# A nanobody against a Streptomyces transcriptional regulator

A tryptophan stands out from a loop of the target, a transcriptional regulator from an unclassified Streptomyces, and the starting nanobody (VHH) gathers several side chains around it. All structures and binding outcomes here are computational estimates, and none has been measured.

Target, possibly a single domain of the protein: MPEHRPGRALATDEPGRIPALVSSCRLRLARLLAEMIPGARTLYVTLRGPAGAWPNPHGTAHDAAGRRIPLSRLQARTAARWTLRAFPEADWDQDHTFELRTGLLLRTPAPQAIASGGR

Starting binder: QVQLQESGGGLVQAGGSLRLSCAKSGRTSGILAMGWFRQAPGKEREFVAAIRWKSGIANYADSVKGRFTILRDKGMNTAYLQMNSLEPEDTAVYYCAALGWDPDTGDLAVFWGQGTQVTVSS

Predicted starting complex, target first:
């Protein structure tokens, strides 16, 4: 395939290729996450830790019915880290939901949780 | 890779103030947050404060809320921890930390400073 250029810095004279490449990488990640987390349809991703704690990437998976799929601490952290890396342009001061069927990242309003009465 | 250089520690009387600085250098793109942890003798390292690099949103451990303020200057690639109303229990080695992308591996990592001693005498 002539459009494959490994190790090359991207030229700006082919704008259509850049969006397609980004979409392909994100779709591959979505597929990998769906295989790693059987039944998952969405991954909620946040840099918010518990109130009064160091910011850590954390992921929460849900199935097609919206039920939470339990993740190990390692799975939750790894899934979140990969998603952040795949979407460097996203505003990670906000939480996001990664749709694993489409590879799309949607902004998700932060929960109104108050761990110790602060905001 | 990113490097963190800490300064500002020292000896201070209870009720006094100190300001810690942490300058990042090297490959500094992709830093998502900076902050401090501290470790007193015989205790585990504990979180003190963090600031989101882009927005400047800060959060604090309960034990330092209202006394410590974390700030960042994006142009100087530096975070600051203003410590007021210091108490003897604040005595610890303070470690700067940065959450960001490791340019060599491409992975998200925490980068640590060497630590600076803060001693609060009564």
């Amino acid at each position: 395939m002539p459009e494959h250029r490994p190790g090359r810095a991207l030229a700006t004279d082919e704008p259509g290729r850049i969006p397609a490449l980004v979409s392909s990488c994100r779709l591959r990640l979505a597929r990998l996450l769906a295989e790693m987390i059987p039944g998952a349809r969405t991954l909620y991703v946040t840099l918010r830790g518990p109130a009064g704690a160091w910011p850590n990437p954390h992921g929460t998976a849900h199935d097609a019915a919206g039920r939470r799929i339990p993740l190990s601490r390692l799975q939750a952290r790894t899934a979140a880290r990969w998603t952040l890396r795949a979407f460097p342009e996203a505003d990670w001061d906000q939480d996001h939901t990664f749709e694993l069927r489409t590879g799309l990242l949607l902004r998700t309003p932060a929960p109104q949780a108050i761990a110790s009465g602060g905001r | 890779q990113v490097q963190l250089q800490e300064s500002g520690g020292g000896l201070v009387q209870a009720g006094g103030s100190l300001r810690l600085s942490c300058a990042k250098s090297g490959r500094t793109s992709g830093i998502l947050a900076m902050g401090w942890f501290r470790q007193a003798p015989g205790k585990e390292r504990e979180f003190v404060a963090a600031i989101r690099w882009k927005s400047g949103i800060a959060n604090y451990a309960d034990s330092v809320k209202g006394r410590f303020t974390i700030l960042r200057d994006k142009g100087m690639n530096t975070a600051y921890l203003q410590m007021n109303s210091l108490e003897p229990e604040d005595t610890a080695v303070y470690y700067c930390a940065a959450l960001g992308w490791d340019p060599d591996t491409g992975d998200l990592a925490v980068f640590w400073g060497q630590g600076t001693q803060v001693t609060v005498s009564s």

Numbering is sequential along each chain rather than by an antibody scheme. The tryptophan is target W54, contacted by binder framework residues F37, F47 and A50's neighbourhood in CDR2, and by CDR3 residues A97, L99 and V110. CDR2 also reaches the target's loop aspartates D91 and D93, while CDR3 meets a helix carrying R81, L84 and R85.

Each step mutates the binder and is compared with the working design, the best so far.

## Step 1: A33N, R52F, L99G

Binder A33 (CDR1) grazes target P55, R52 (CDR2) lies against target L47 and forms a salt bridge with D93, and L99 (CDR3) rests on target W54. With these three mutations, predicted affinity falls steeply. No reliable complex emerges. Losing both a charge pair and hydrophobic cover for the tryptophan is a plausible cause, but the effects cannot be separated.

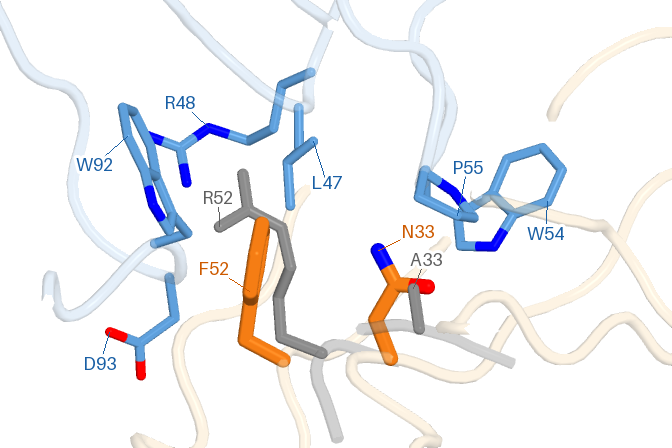
R52F and A33N near target L47, W54, P55 and D93, with old side chains gray, new ones orange and target residues blue. Here and below, any dashes link polar atoms that lie close in one sampled model; the text follows the consensus of the predictions, so the two can differ.

## Step 2: L99R, L108Q

Both mutations replace CDR3 leucines: L99 covers target W54, and L108 makes a backbone hydrogen bond to target R81. With the pair installed, the binder is expected to prove far inferior. R99 hydrogen-bonds to target N56 and the P55 backbone and touches P57, while Q108 leans on target L84. However, R99 leaves W54 and sits near the like-charged target R81, which may outweigh its new bonds.

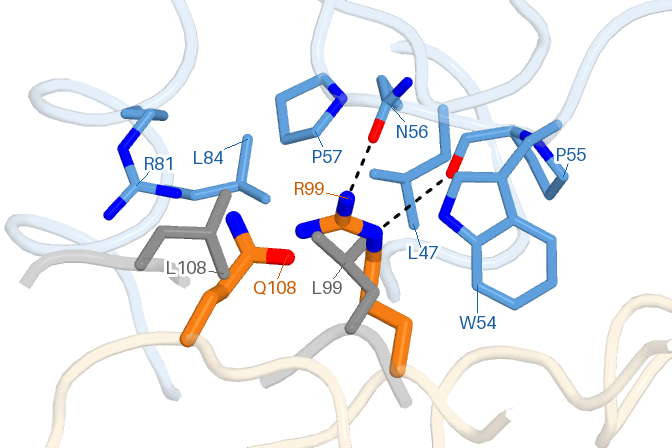
L99R and L108Q among target W54, P55, N56, P57, R81 and L84.

## Step 3: L32D, K54Y, W101Y

Binder L32 (CDR1) contacts target L47, K54 (CDR2) pairs with target D91, and W101 (CDR3) lies across target L84 and R85. In the presence of these mutations, modelled binding appears greatly diminished. The binder cannot be placed with confidence. A carboxylate beside a leucine and a lost salt bridge could both contribute, though no single mutation can be blamed.

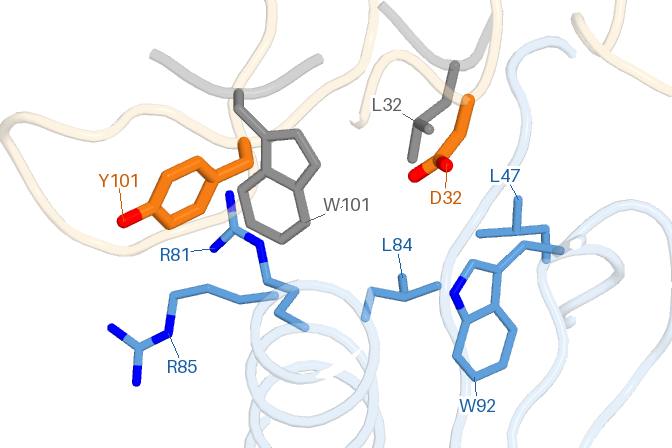
W101Y and L32D with target L47, R81, L84, R85 and W92.

## Step 4: A98I

Binder A98, in CDR3, only brushes target W54. With A98I, predicted affinity rises, and this becomes the working design. The isoleucine makes just as little contact, but binder R52 gains a hydrogen bond to the backbone of target L47. Any benefit is probably indirect, perhaps a small shift in how the binder sits.

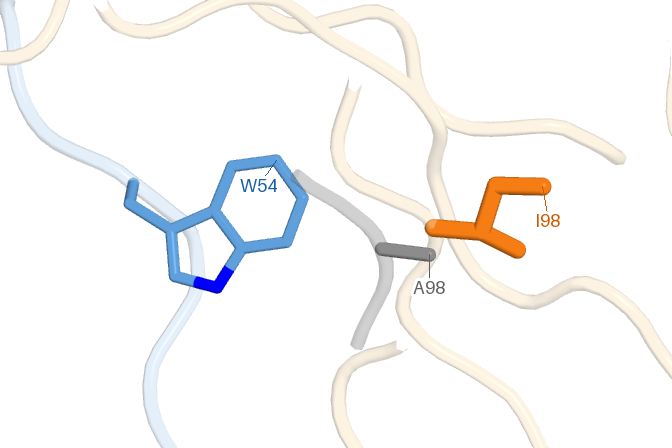
A98I beside target W54.

## Step 5: R52Y, W101I

Binder R52 now hydrogen-bonds to the backbones of target L47 and W92 besides pairing with D93, and W101 spans target L84, R85 and P88. With both mutations installed, the model expects an inferior binder. Y52 contacts target L47, R48, P55 and D93 but loses the polar bonds, and I101 has no steady partner. Binder L108 picks up contact with target R81, apparently too little to compensate.

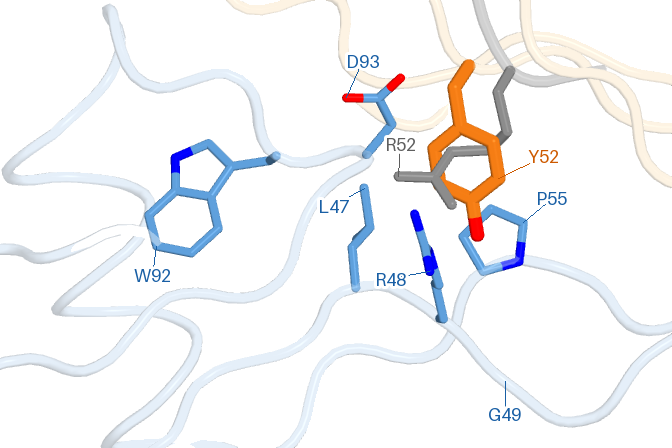
R52Y surrounded by target L47, R48, P55, W92 and D93.

## Step 6: D107F

Binder D107, in CDR3, forms a salt bridge with R85 on the target helix. In the presence of D107F, computed binding appears sharply diminished. No dependable pose is found. Phenylalanine cannot keep the charge pair, and in this version of CDR3 it seemingly finds nothing to replace it.

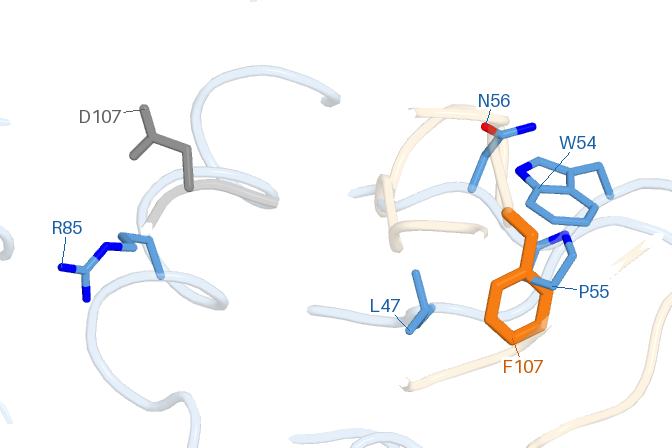
D107F, laid onto the earlier pose, with target W54, P55, N56 and R85.

## Step 7: G35F

Binder G35, in CDR1, lies at the edge of contact with target W54. With G35F, predicted affinity drops a long way. The complex is too uncertain to read. Having no side chain, glycine probably leaves room for the tryptophan that a phenyl ring would fill.

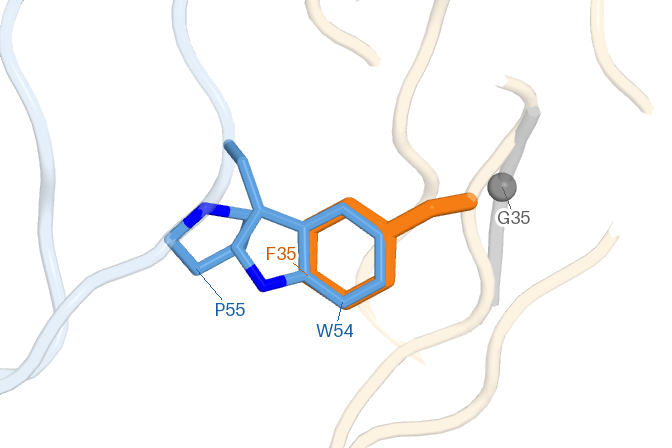
G35F, overlaid on the earlier pose, next to target W54 and P55.

## Step 8: G35E, G106Q, V110I

Binder G35 skims target W54, while in CDR3, G106 skims target R85 and V110 presses on W54. With all three installed, the binder is predicted to be much weaker. It adopts no convincing position. Each mutation adds bulk, and E35 would bring a charge beside the indole ring, so crowding or charge burial may be responsible.

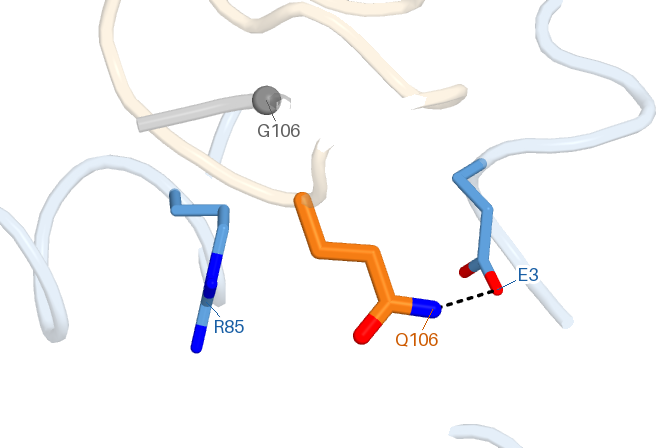
G106Q with target E3 and R85.

## Step 9: L32S, A33F, D107F

Binder L32 rests on target L47, A33 lightly touches target W54 and P55, and D107 pairs with target R85. In the presence of this set, predicted binding appears heavily reduced. There is no trustworthy complex to inspect. D107F alone gives a similar result in step 6, so little can be inferred about the two CDR1 mutations.

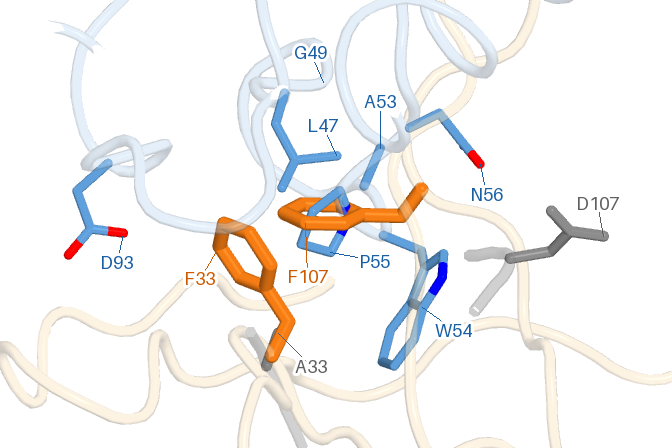
D107F and A33F, placed on the earlier pose, near target L47, W54, P55 and D93.

## Step 10: D107W, L108Y

Binder D107 holds its salt bridge to target R85, and L108 contacts target P57 while its backbone bonds to R81. With these two mutations, computed affinity falls substantially. The binding geometry is unresolved. Adjacent large rings may not fit this stretch of CDR3, and the charge pair is removed as well.

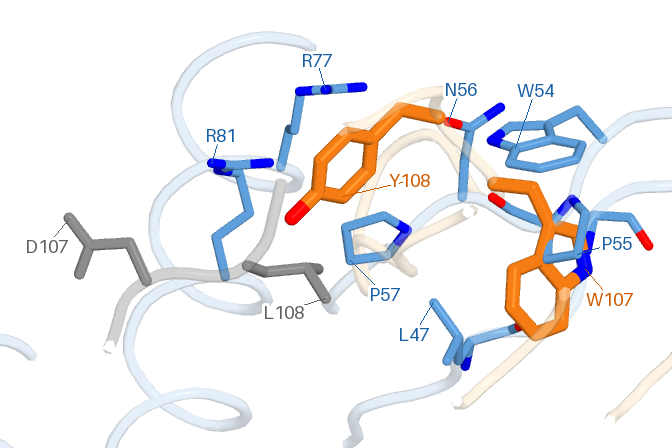
L108Y and D107W, superimposed on the earlier pose, with target W54, P57, R77 and R81.

## Step 11: A33L, N59R, L99I

Binder A33 borders target W54 and P55, N59 (CDR2) hydrogen-bonds to the backbone of target A53, and L99 contacts target L47 and W54. With the trio installed, a markedly inferior binder is expected. No pose is well supported. All three mutations reshape the surface that receives the tryptophan loop, which may tolerate little change.

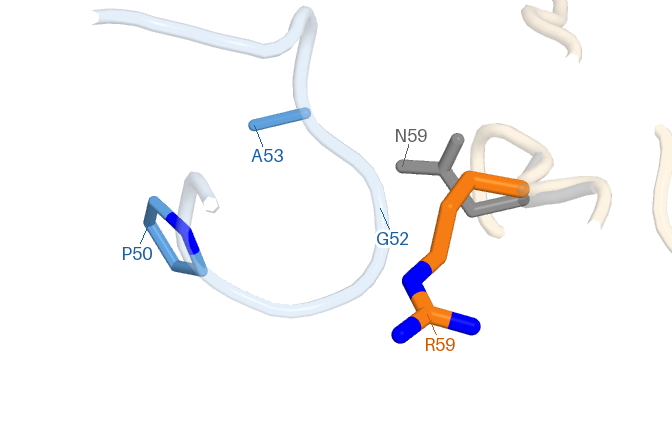
N59R, laid onto the earlier pose, beside target P50, G52 and A53.

## Step 12: I98T

Binder I98 has only marginal contact with target W54. In the presence of I98T, modelled binding appears essentially unaffected, and the working design keeps I98. Threonine is equally peripheral, while binder L108 gains contact with target L84. A large hydrophobic side chain seems unnecessary at position 98.

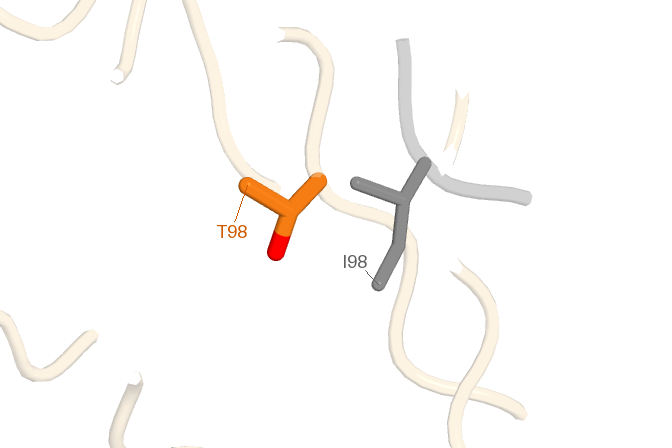
I98T, with no target residue close enough to be drawn.

## Step 13: A33G, G35D, N59D

Binder A33 and G35 flank target W54, and N59 bonds to the target A53 backbone. With these mutations, predicted affinity declines severely. The model settles on no credible arrangement. Two new carboxylates would be costly to bury against this largely nonpolar loop, and aspartate lacks the hydrogen-bond donor of asparagine, though neither explanation is tested alone.

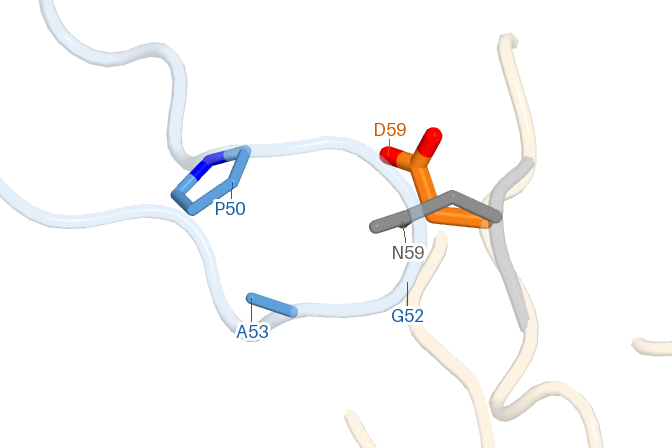
N59D, set on the earlier pose, near target P50, G52 and A53.

## Step 14: A33N

Binder A33, in light contact with target W54 and P55, is now mutated by itself. With A33N installed, the binder is computed to be inferior. N33 and binder L99 both settle against target P55, but R52 loses its bond to the target W92 backbone, L99 leaves target L47, and W101 leaves target R85. The larger side chain appears to nudge the interface out of register.

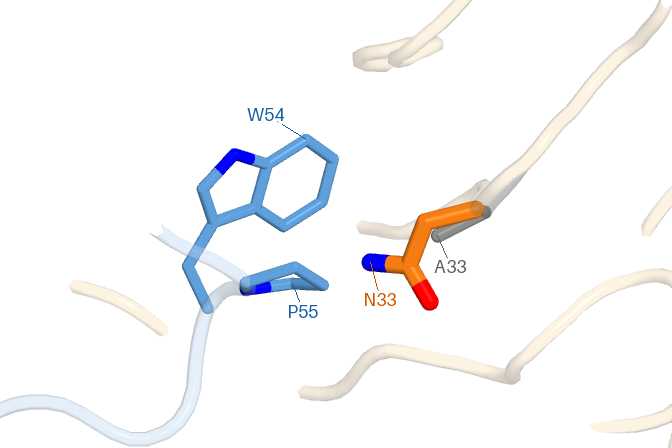
A33N by target W54 and P55, with the old binder laid onto the new pose.

## Step 15: W101P

Binder W101 covers target L84, R85 and P88, where the helix gives way to a loop. In the presence of W101P, predicted binding appears drastically diminished. No clear docking position remains. Proline removes the broad aromatic face and restricts the CDR3 backbone, and either could matter.

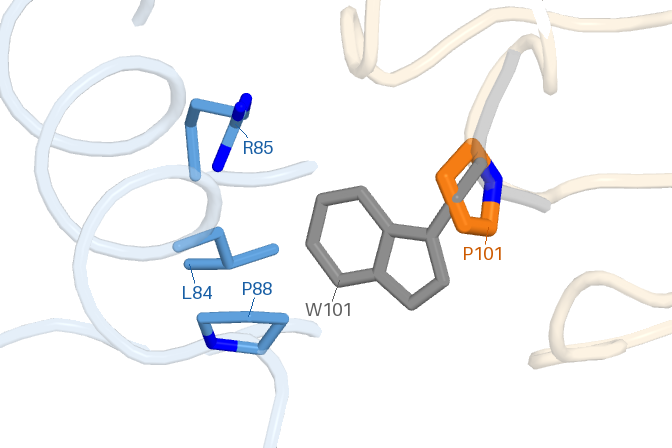
W101P, overlaid on the earlier pose, facing target L84, R85 and P88.

## Step 16: K54R, W101Y

In the working design, binder K54 only grazes target D91 and D93, and W101 lies on target L84, R85 and P88. With K54R and W101Y, predicted affinity rises, and both are carried forward alongside I98.

R54 forms a salt bridge with target D91. Y101 keeps contact with target L84 and P88 and adds a hydrogen bond to the L84 backbone. Binder L108 moves from target P57 onto R81 and L84, F47 loses target G52, and R52 nears the like-charged target R48. The new polar bonds plausibly explain the gain, but the credit cannot be divided.

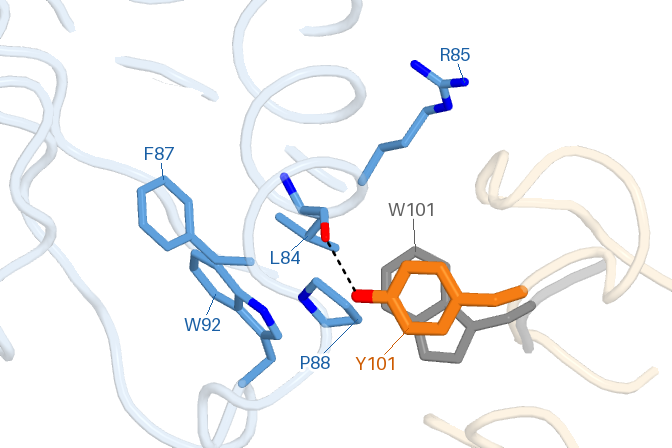
W101Y with target L84, R85, F87, P88 and W92.

## Step 17: R54K, I98A, D107F

Binder R54 pairs with target D91, I98 brushes target W54, and D107 contacts target R85 and forms a salt bridge with it. The first two mutations restore starting residues. With all three installed, the binder is predicted to be superior, and it becomes the working design.

K54 and A98 touch the target only lightly, and binder L108 loses its contacts with target R81. F107 nestles against target R81, W82 and R85, where arginine and tryptophan side chains offer good surfaces for an aromatic ring. The unfavorable D107F variant of step 6 differs from this one only in having I98 and W101. The phenylalanine's fit therefore seems to depend on A98, Y101 or both.

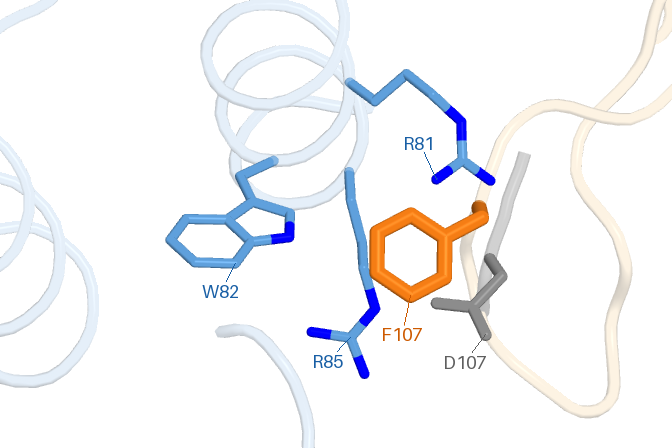
D107F against target R81, W82 and R85.

## What this target wants from a binder

The best design overall comes from step 17. It differs from the start only by W101Y and D107F, has a confidently modelled interface, and is predicted to bind far better.

Final binder: QVQLQESGGGLVQAGGSLRLSCAKSGRTSGILAMGWFRQAPGKEREFVAAIRWKSGIANYADSVKGRFTILRDKGMNTAYLQMNSLEPEDTAVYYCAALGYDPDTGFLAVFWGQGTQVTVSS

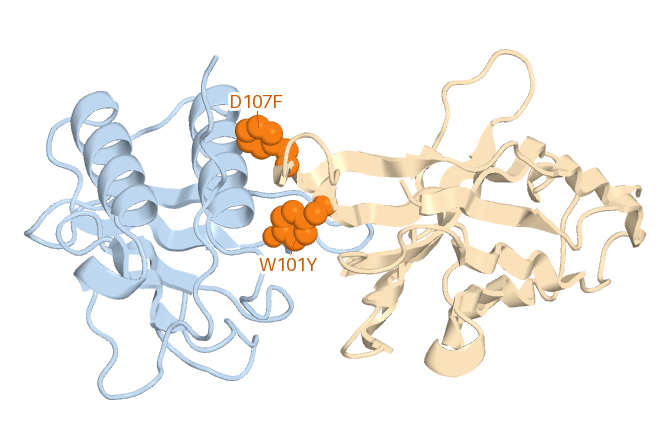
The whole final complex, with the target pale blue, the binder pale orange and side chains that differ from the start as orange spheres.

The predictions favor a hydrophobic cradle for target W54, built from binder F37, F47, A50, A97, L99 and V110. Beside it, they favor keeping A33 and G35 small: A33N and G35F each lower predicted binding on their own. Every variant that puts a charge at binder position 32, 35, 59 or 99 also fares poorly, though always with other mutations present.

In CDR2, the favored design retains precise polar contacts. Binder R52 pairs with target D93 and bonds to the L47 and W92 backbones, S55 bonds to D93, and N59 bonds to the A53 backbone. A salt bridge to target D91 appears dispensable.

Along the target helix, the predictions favor aromatic CDR3 residues: Y101 on target L84 and P88, and F107 on target R81, W82 and R85. Binder L108 supports them by contacting target L47 and L84, and T105 adds a backbone hydrogen bond to target R85. They argue against proline at 101, and against replacing D107 with a ring while I98 and W101 are in place, so these CDR3 positions are best judged together.